Scientist: The target is the S1 motif domain of polyribonucleotide nucleotidyltransferase from Lactococcus lactis subsp. lactis.

Target sequence: GEIYDAKVVRIESFGAFVNLFGKQDAMVHISEMAWARTENVEDVVKLGDTVKVKIMKIDDKGRVDASMR

Starting antibody Fv: VH: QVQLVQSGAEVKKPGSSVKVSCKASGYHFEYSTTSWVRQAPGQGLEYLGIIDIYSGEINYNEKFKGRVTITADKSTSTAYMELSSLRSEDTAVYYCARPDYTGGGKGGVMGVWGQGTMVTVSS VL: DVVMTQSPLSLPVTLGQPASISCRSSQSVLTSLGFNYLYWFQQRPGQSPRRLIYKGSNRDSGVPDRFSGSGSGTDFTLKISRVEAEDVGVYYCMQSLQYPFTFGQGTKLEIK

Colleague: Every structure and binding outcome we discuss is a computed prediction, not a measurement.

Scientist: The first step is H:T33E, with each chain numbered sequentially, H: and L: marking the heavy and light chains, and target residues unprefixed. This CDR-H1 threonine has no stable contact with the target. Is the variant a predicted improvement or a regression?

Colleague: An improvement, so it becomes the parent, the design that further replacements build on. The glutamate forms a salt bridge with R37, and H:V109 gains packing and a backbone hydrogen bond with E39, though L:S96 loses its backbone bond to R37. Pairing opposite charges is the likely benefit.

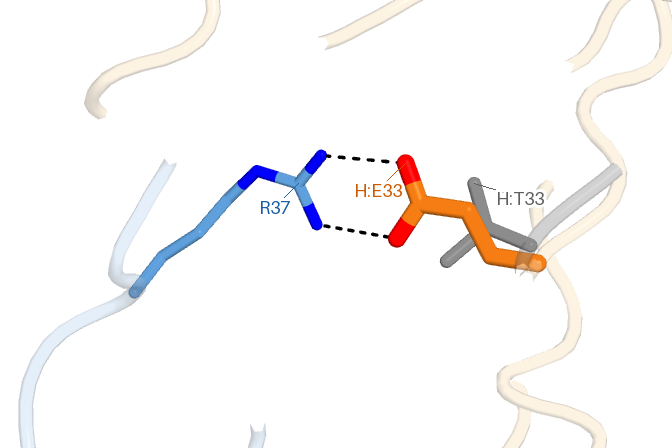
H:T33E beside R37, with the old side chain in gray, the new one in orange and target residues in blue. In every panel, a dashed line is a polar contact in that particular model; the text counts only contacts that most of the models share.

Scientist: In CDR-L3, L:F101 rests against R37. In what direction, if any, would L:F101L move binding?

Colleague: Predicted binding stays about where it is, and the parent is kept. Leucine only grazes R37, while several contacts shift elsewhere. A smaller hydrophobic side chain seems adequate here.

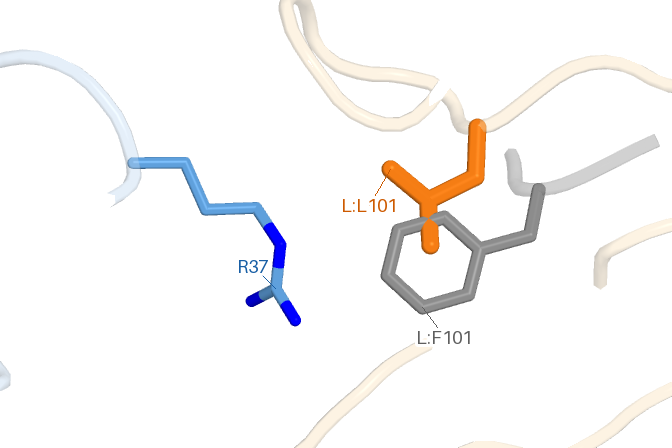
L:F101L with target residue R37.

Scientist: L:Y37, in CDR-L1, hydrogen-bonds to the target backbone at R37 and E39 and packs against E39. Should I prioritize L:Y37W?

Colleague: No, predicted binding falls sharply. The variant has no reliably modelled placement on the target, so there are no new contacts to read. Tryptophan is larger and lacks the hydroxyl, so it may both crowd this target loop and give up the backbone bonds.

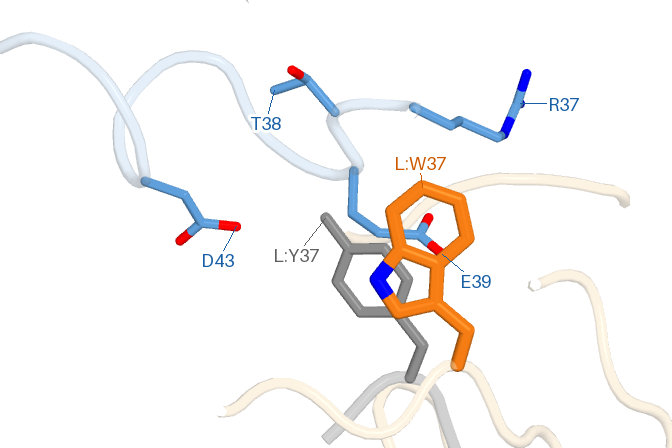
L:Y37W with target residues R37, T38, E39 and D43.

Scientist: H:Y54, in CDR-H2, lies against the strand residues M27, H29 and D65, and hydrogen-bonds to D65. Is H:Y54L an improvement or a regression over the parent?

Colleague: A predicted regression. Leucine keeps the contact with H29 but loses M27 and D65. The broad ring and its hydroxyl probably let tyrosine span this patch and bond to the aspartate, which leucine cannot do.

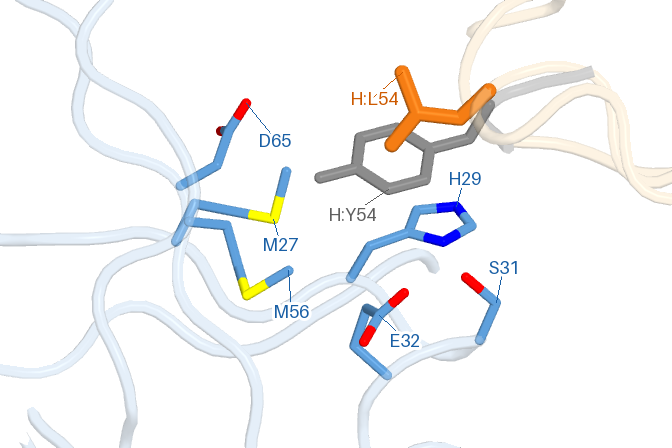
H:Y54L with target residues including M27, H29 and D65.

Scientist: H:G104, in CDR-H3, only brushes E42. Which way would H:G104Y move binding, if at all?

Colleague: Steeply downward in the prediction, with no dependable bound arrangement. So faint an original contact does not explain that. The loop may need glycine's flexibility, or may have no room for a ring.

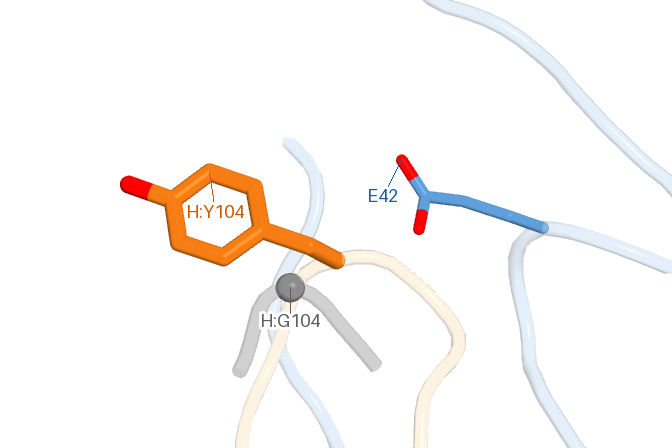
H:G104Y with target residue E42.

Scientist: In the same loop, H:G107 makes marginal contact with N40. Does H:G107H deserve priority when I choose binders to make?

Colleague: No, it is expected to bind far more weakly, and the modelled complex is too uncertain to interpret. Glycine can adopt backbone angles that other residues resist, so histidine might disturb the shape of the loop.

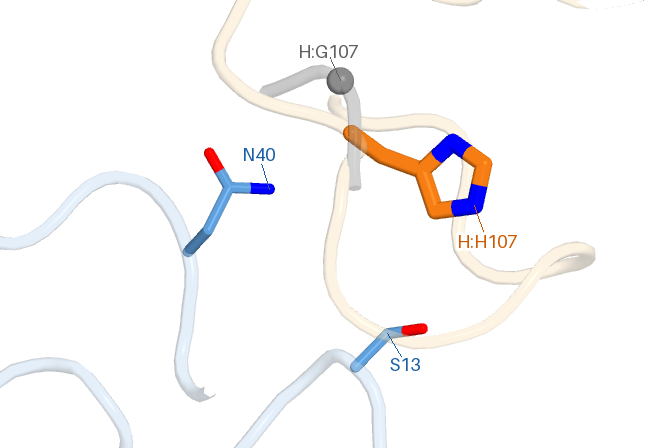
H:G107H with target residues S13 and N40.

Scientist: H:V109, also in CDR-H3, packs against E39 and bonds to it through the backbone. Does H:V109G improve on the parent or fall behind it?

Colleague: It falls behind in predicted binding. The backbone hydrogen bond survives, but the packing goes with the side chain. That suggests valine's nonpolar bulk contributes something of its own.

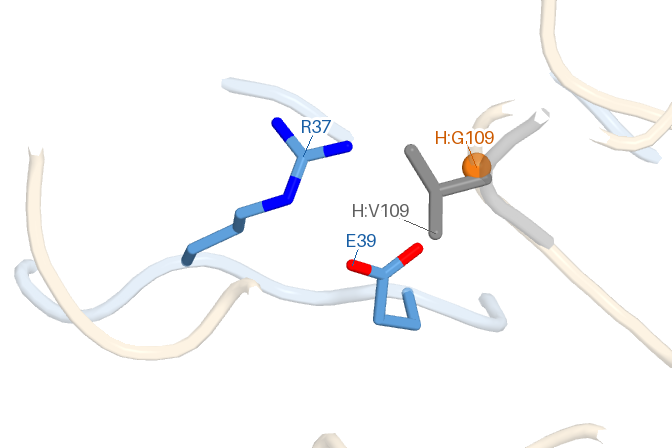
H:V109G with target residues R37 and E39.

Scientist: H:D52, in CDR-H2, is just within reach of H29 and S31. In what direction, if any, would H:D52N move binding?

Colleague: Upward, by the prediction, and H:T33E+H:D52N becomes the parent. Asparagine hydrogen-bonds to S31, and L:Y37 gains packing against R37. The amide is about the size of the carboxylate, but it is neutral and can donate as well as accept hydrogen bonds. Either the new bond or the removal of charge could account for the gain.

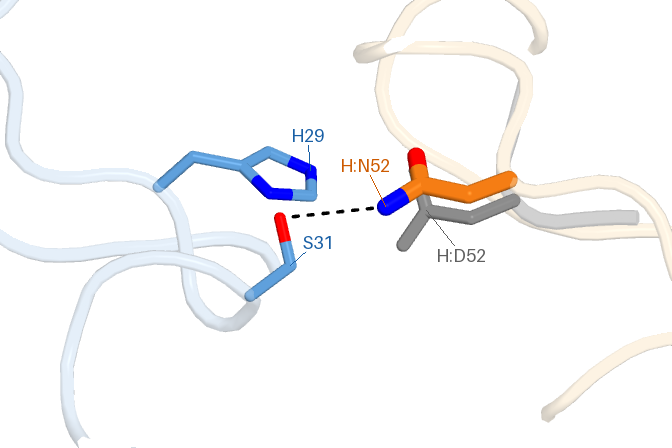
H:D52N with target residues H29 and S31.

Scientist: H:H28, in CDR-H1, sits against F14. Should I prioritize H:H28P?

Colleague: No, computed binding falls. Proline makes no lasting target contact, and H:V109 and L:Y39 stop packing against E39. New hydrogen bonds from H:Y27 to S13 and H:G108 to E39 apparently do not compensate. Losing the ring contact with F14 is a plausible cause, as is proline's restriction of the backbone.

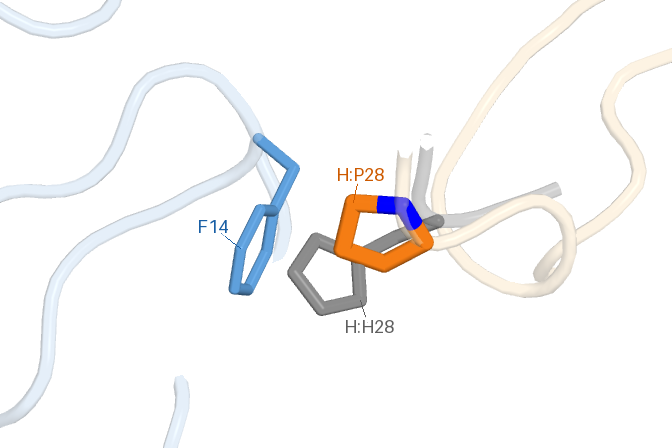
H:H28P with target residue F14.

Scientist: L:S96, in CDR-L3, hydrogen-bonds to E39. In terms of binding, is L:S96L an improvement or a regression?

Colleague: A predicted improvement, and the replacement joins the parent. Leucine gives up the hydrogen bond and packs against E39. H:G108 also gains a backbone-to-backbone bond with E39, and H:Y101 gains packing with F14. Since E39 has other polar partners, filling the space beside it may be worth more than the serine's bond.

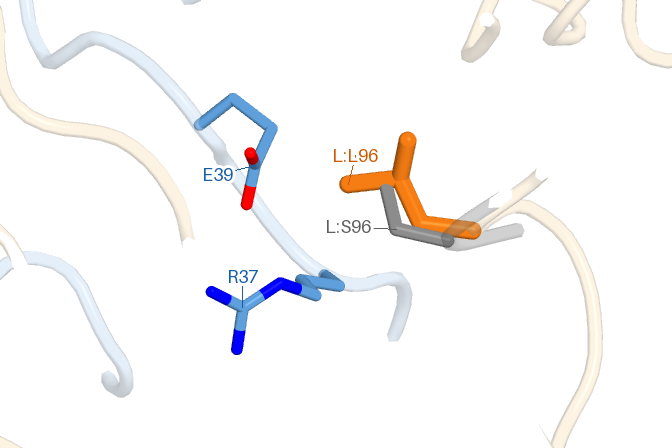
L:S96L with target residues R37 and E39.

Scientist: H:Y31, in CDR-H1, contacts F14, M27 and H29, and its backbone bonds to H29. Where would H:Y31S take binding?

Colleague: Downward, in the model. Serine retains the backbone bond and the F14 contact but no longer packs against M27 or H29, and H:Y54 loses its packing with D65. A large ring probably covers this strand surface better.

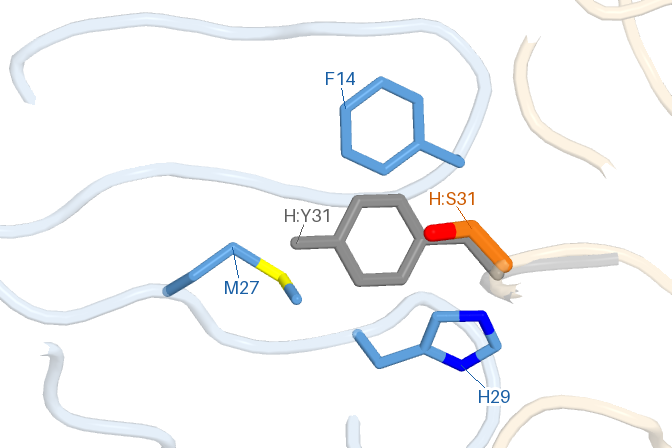
H:Y31S with target residues F14, M27 and H29.

Scientist: H:G108, in CDR-H3, shares a backbone-to-backbone hydrogen bond with E39. Is H:G108N one to prioritize?

Colleague: No, predicted binding drops a long way. The asparagine's backbone still bonds to E39, but the pairing of the two backbones is gone, and H:V109 loses the packing with R37 that it has in the parent. These modest changes hardly explain so large a drop, which may reflect a loop shape that favors glycine.

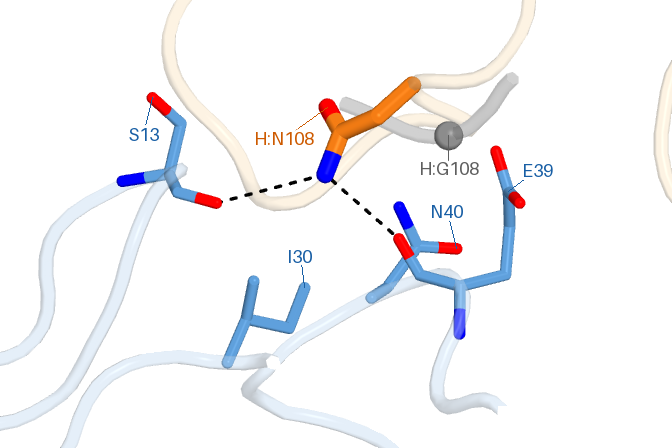
H:G108N with target residues S13, I30, E39 and N40.

Scientist: L:Y39, in CDR-L1, both hydrogen-bonds to E39 and packs against it. Is L:Y39L an advance on the parent or a regression?

Colleague: A large predicted regression. Leucine has no persistent contact with the target. It is shorter and has no hydroxyl, so it presumably can neither reach the glutamate nor help satisfy its charged group.

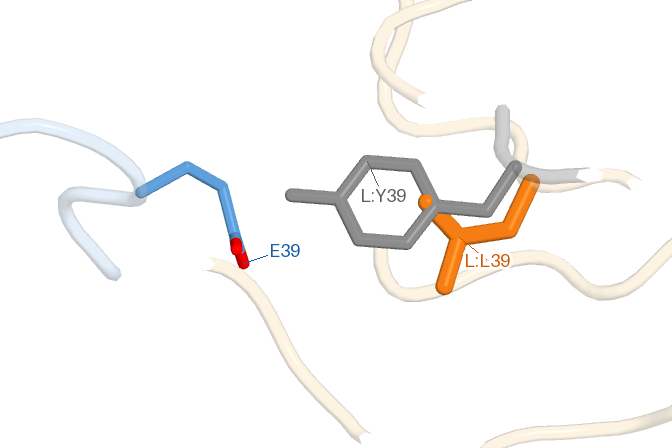
L:Y39L with target residue E39.

Scientist: In the current parent, H:V109 packs against both R37 and E39 and keeps its backbone bond to E39. Which way does H:V109G move binding in this setting?

Colleague: The prediction is downward again. Glycine keeps only the backbone bond. Also lost are the contacts of H:Y101 with F14 and of H:G108 and L:L96 with E39, which suggests that valine helps hold the surrounding interface in place.

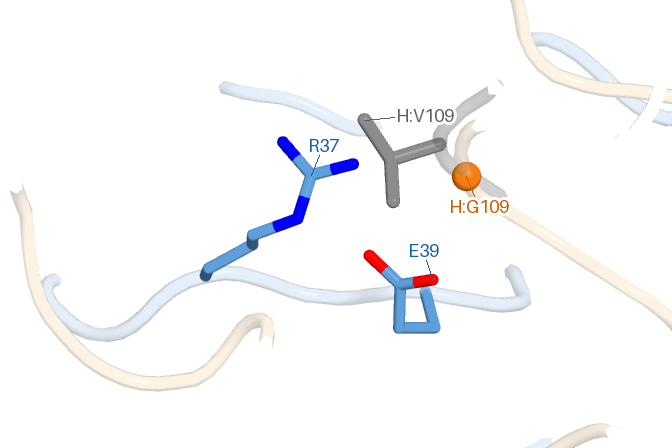
H:V109G with target residues R37 and E39.

Scientist: L:F101 still lies against R37 in the parent. Should I give L:F101G priority?

Colleague: No, expected binding is far weaker. Glycine loses touch with the target, H:V109 comes away from R37, and L:L96 shifts from E39 to R37. Since leucine at L:101 is tolerated in an earlier parent with little R37 contact, the need is probably for hydrophobic bulk that supports neighboring residues.

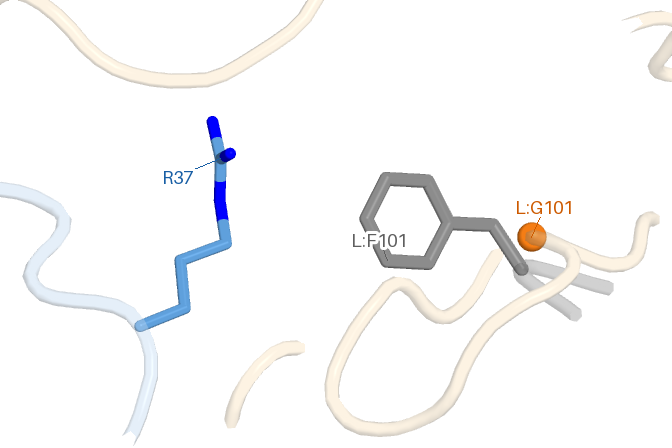
L:F101G with target residue R37.

Scientist: H:G107, in CDR-H3, now skims E39 and N40. Is H:G107S an improvement or a regression?

Colleague: A large regression in predicted binding. Serine makes hydrogen bonds with E39 and N40, and the loop gains others to S13 and V41. However, H:G108 loses its backbone pairing with E39, and H:V109 its packing with R37. With both histidine and serine faring badly here, even a small side chain seems to rearrange the loop at a cost that new bonds do not repay.

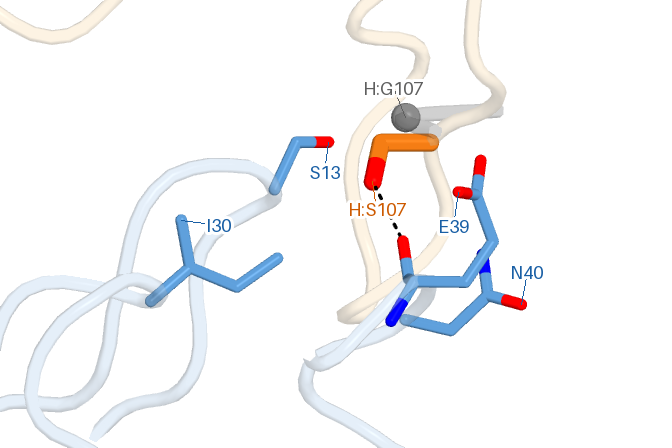
H:G107S with target residues S13, I30, E39 and N40.

Scientist: Which design comes out best overall?

Colleague: H:T33E+H:D52N+L:S96L. It is predicted to bind far better than the starting design, with moderate confidence in the modelled interface.

Its sequence is: VH: QVQLVQSGAEVKKPGSSVKVSCKASGYHFEYSETSWVRQAPGQGLEYLGIINIYSGEINYNEKFKGRVTITADKSTSTAYMELSSLRSEDTAVYYCARPDYTGGGKGGVMGVWGQGTMVTVSS VL: DVVMTQSPLSLPVTLGQPASISCRSSQSVLTSLGFNYLYWFQQRPGQSPRRLIYKGSNRDSGVPDRFSGSGSGTDFTLKISRVEAEDVGVYYCMQLLQYPFTFGQGTKLEIK

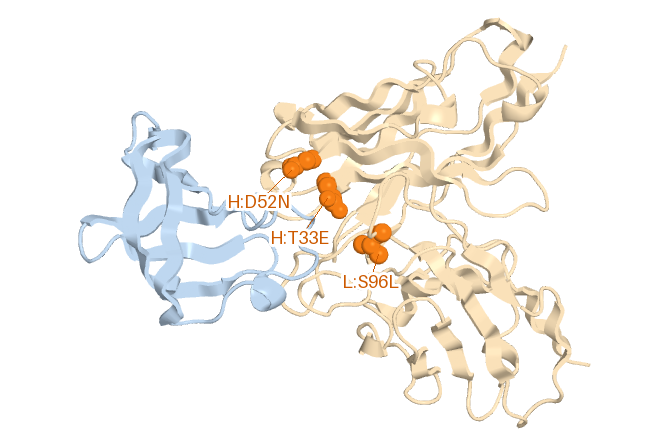
The final complex, with the target in pale blue, the binder in pale orange and the side chains of H:T33E+H:D52N+L:S96L as orange spheres.

Scientist: So what does this target want from a binder?

Colleague: The predictions favor a close fit around the target loop from R37 to N40. R37 suits an acidic partner at H:33, with hydrophobic bulk at L:101, either phenylalanine or leucine. E39 suits hydrogen-bonding tyrosines at L:37 and L:39, nonpolar packing from L:L96 and H:V109, and backbone pairing with H:G108. Nearby, L:K55 bonds to N40 and D43 and L:F35 lies against D43, though no replacement tests either.

Across F14 and the neighboring strands, the predictions favor rings: histidine at H:28 and tyrosines at H:31 and H:54. Beside S31, they prefer a neutral amide to an acid at H:52.

They argue against trimming those rings, reducing H:V109 or L:F101 to glycine, or exchanging L:Y37 for tryptophan or L:Y39 for leucine. They also favor keeping the glycines at H:104, H:107 and H:108, where every replacement tried is predicted to weaken binding greatly, even where the glycine itself hardly meets the target.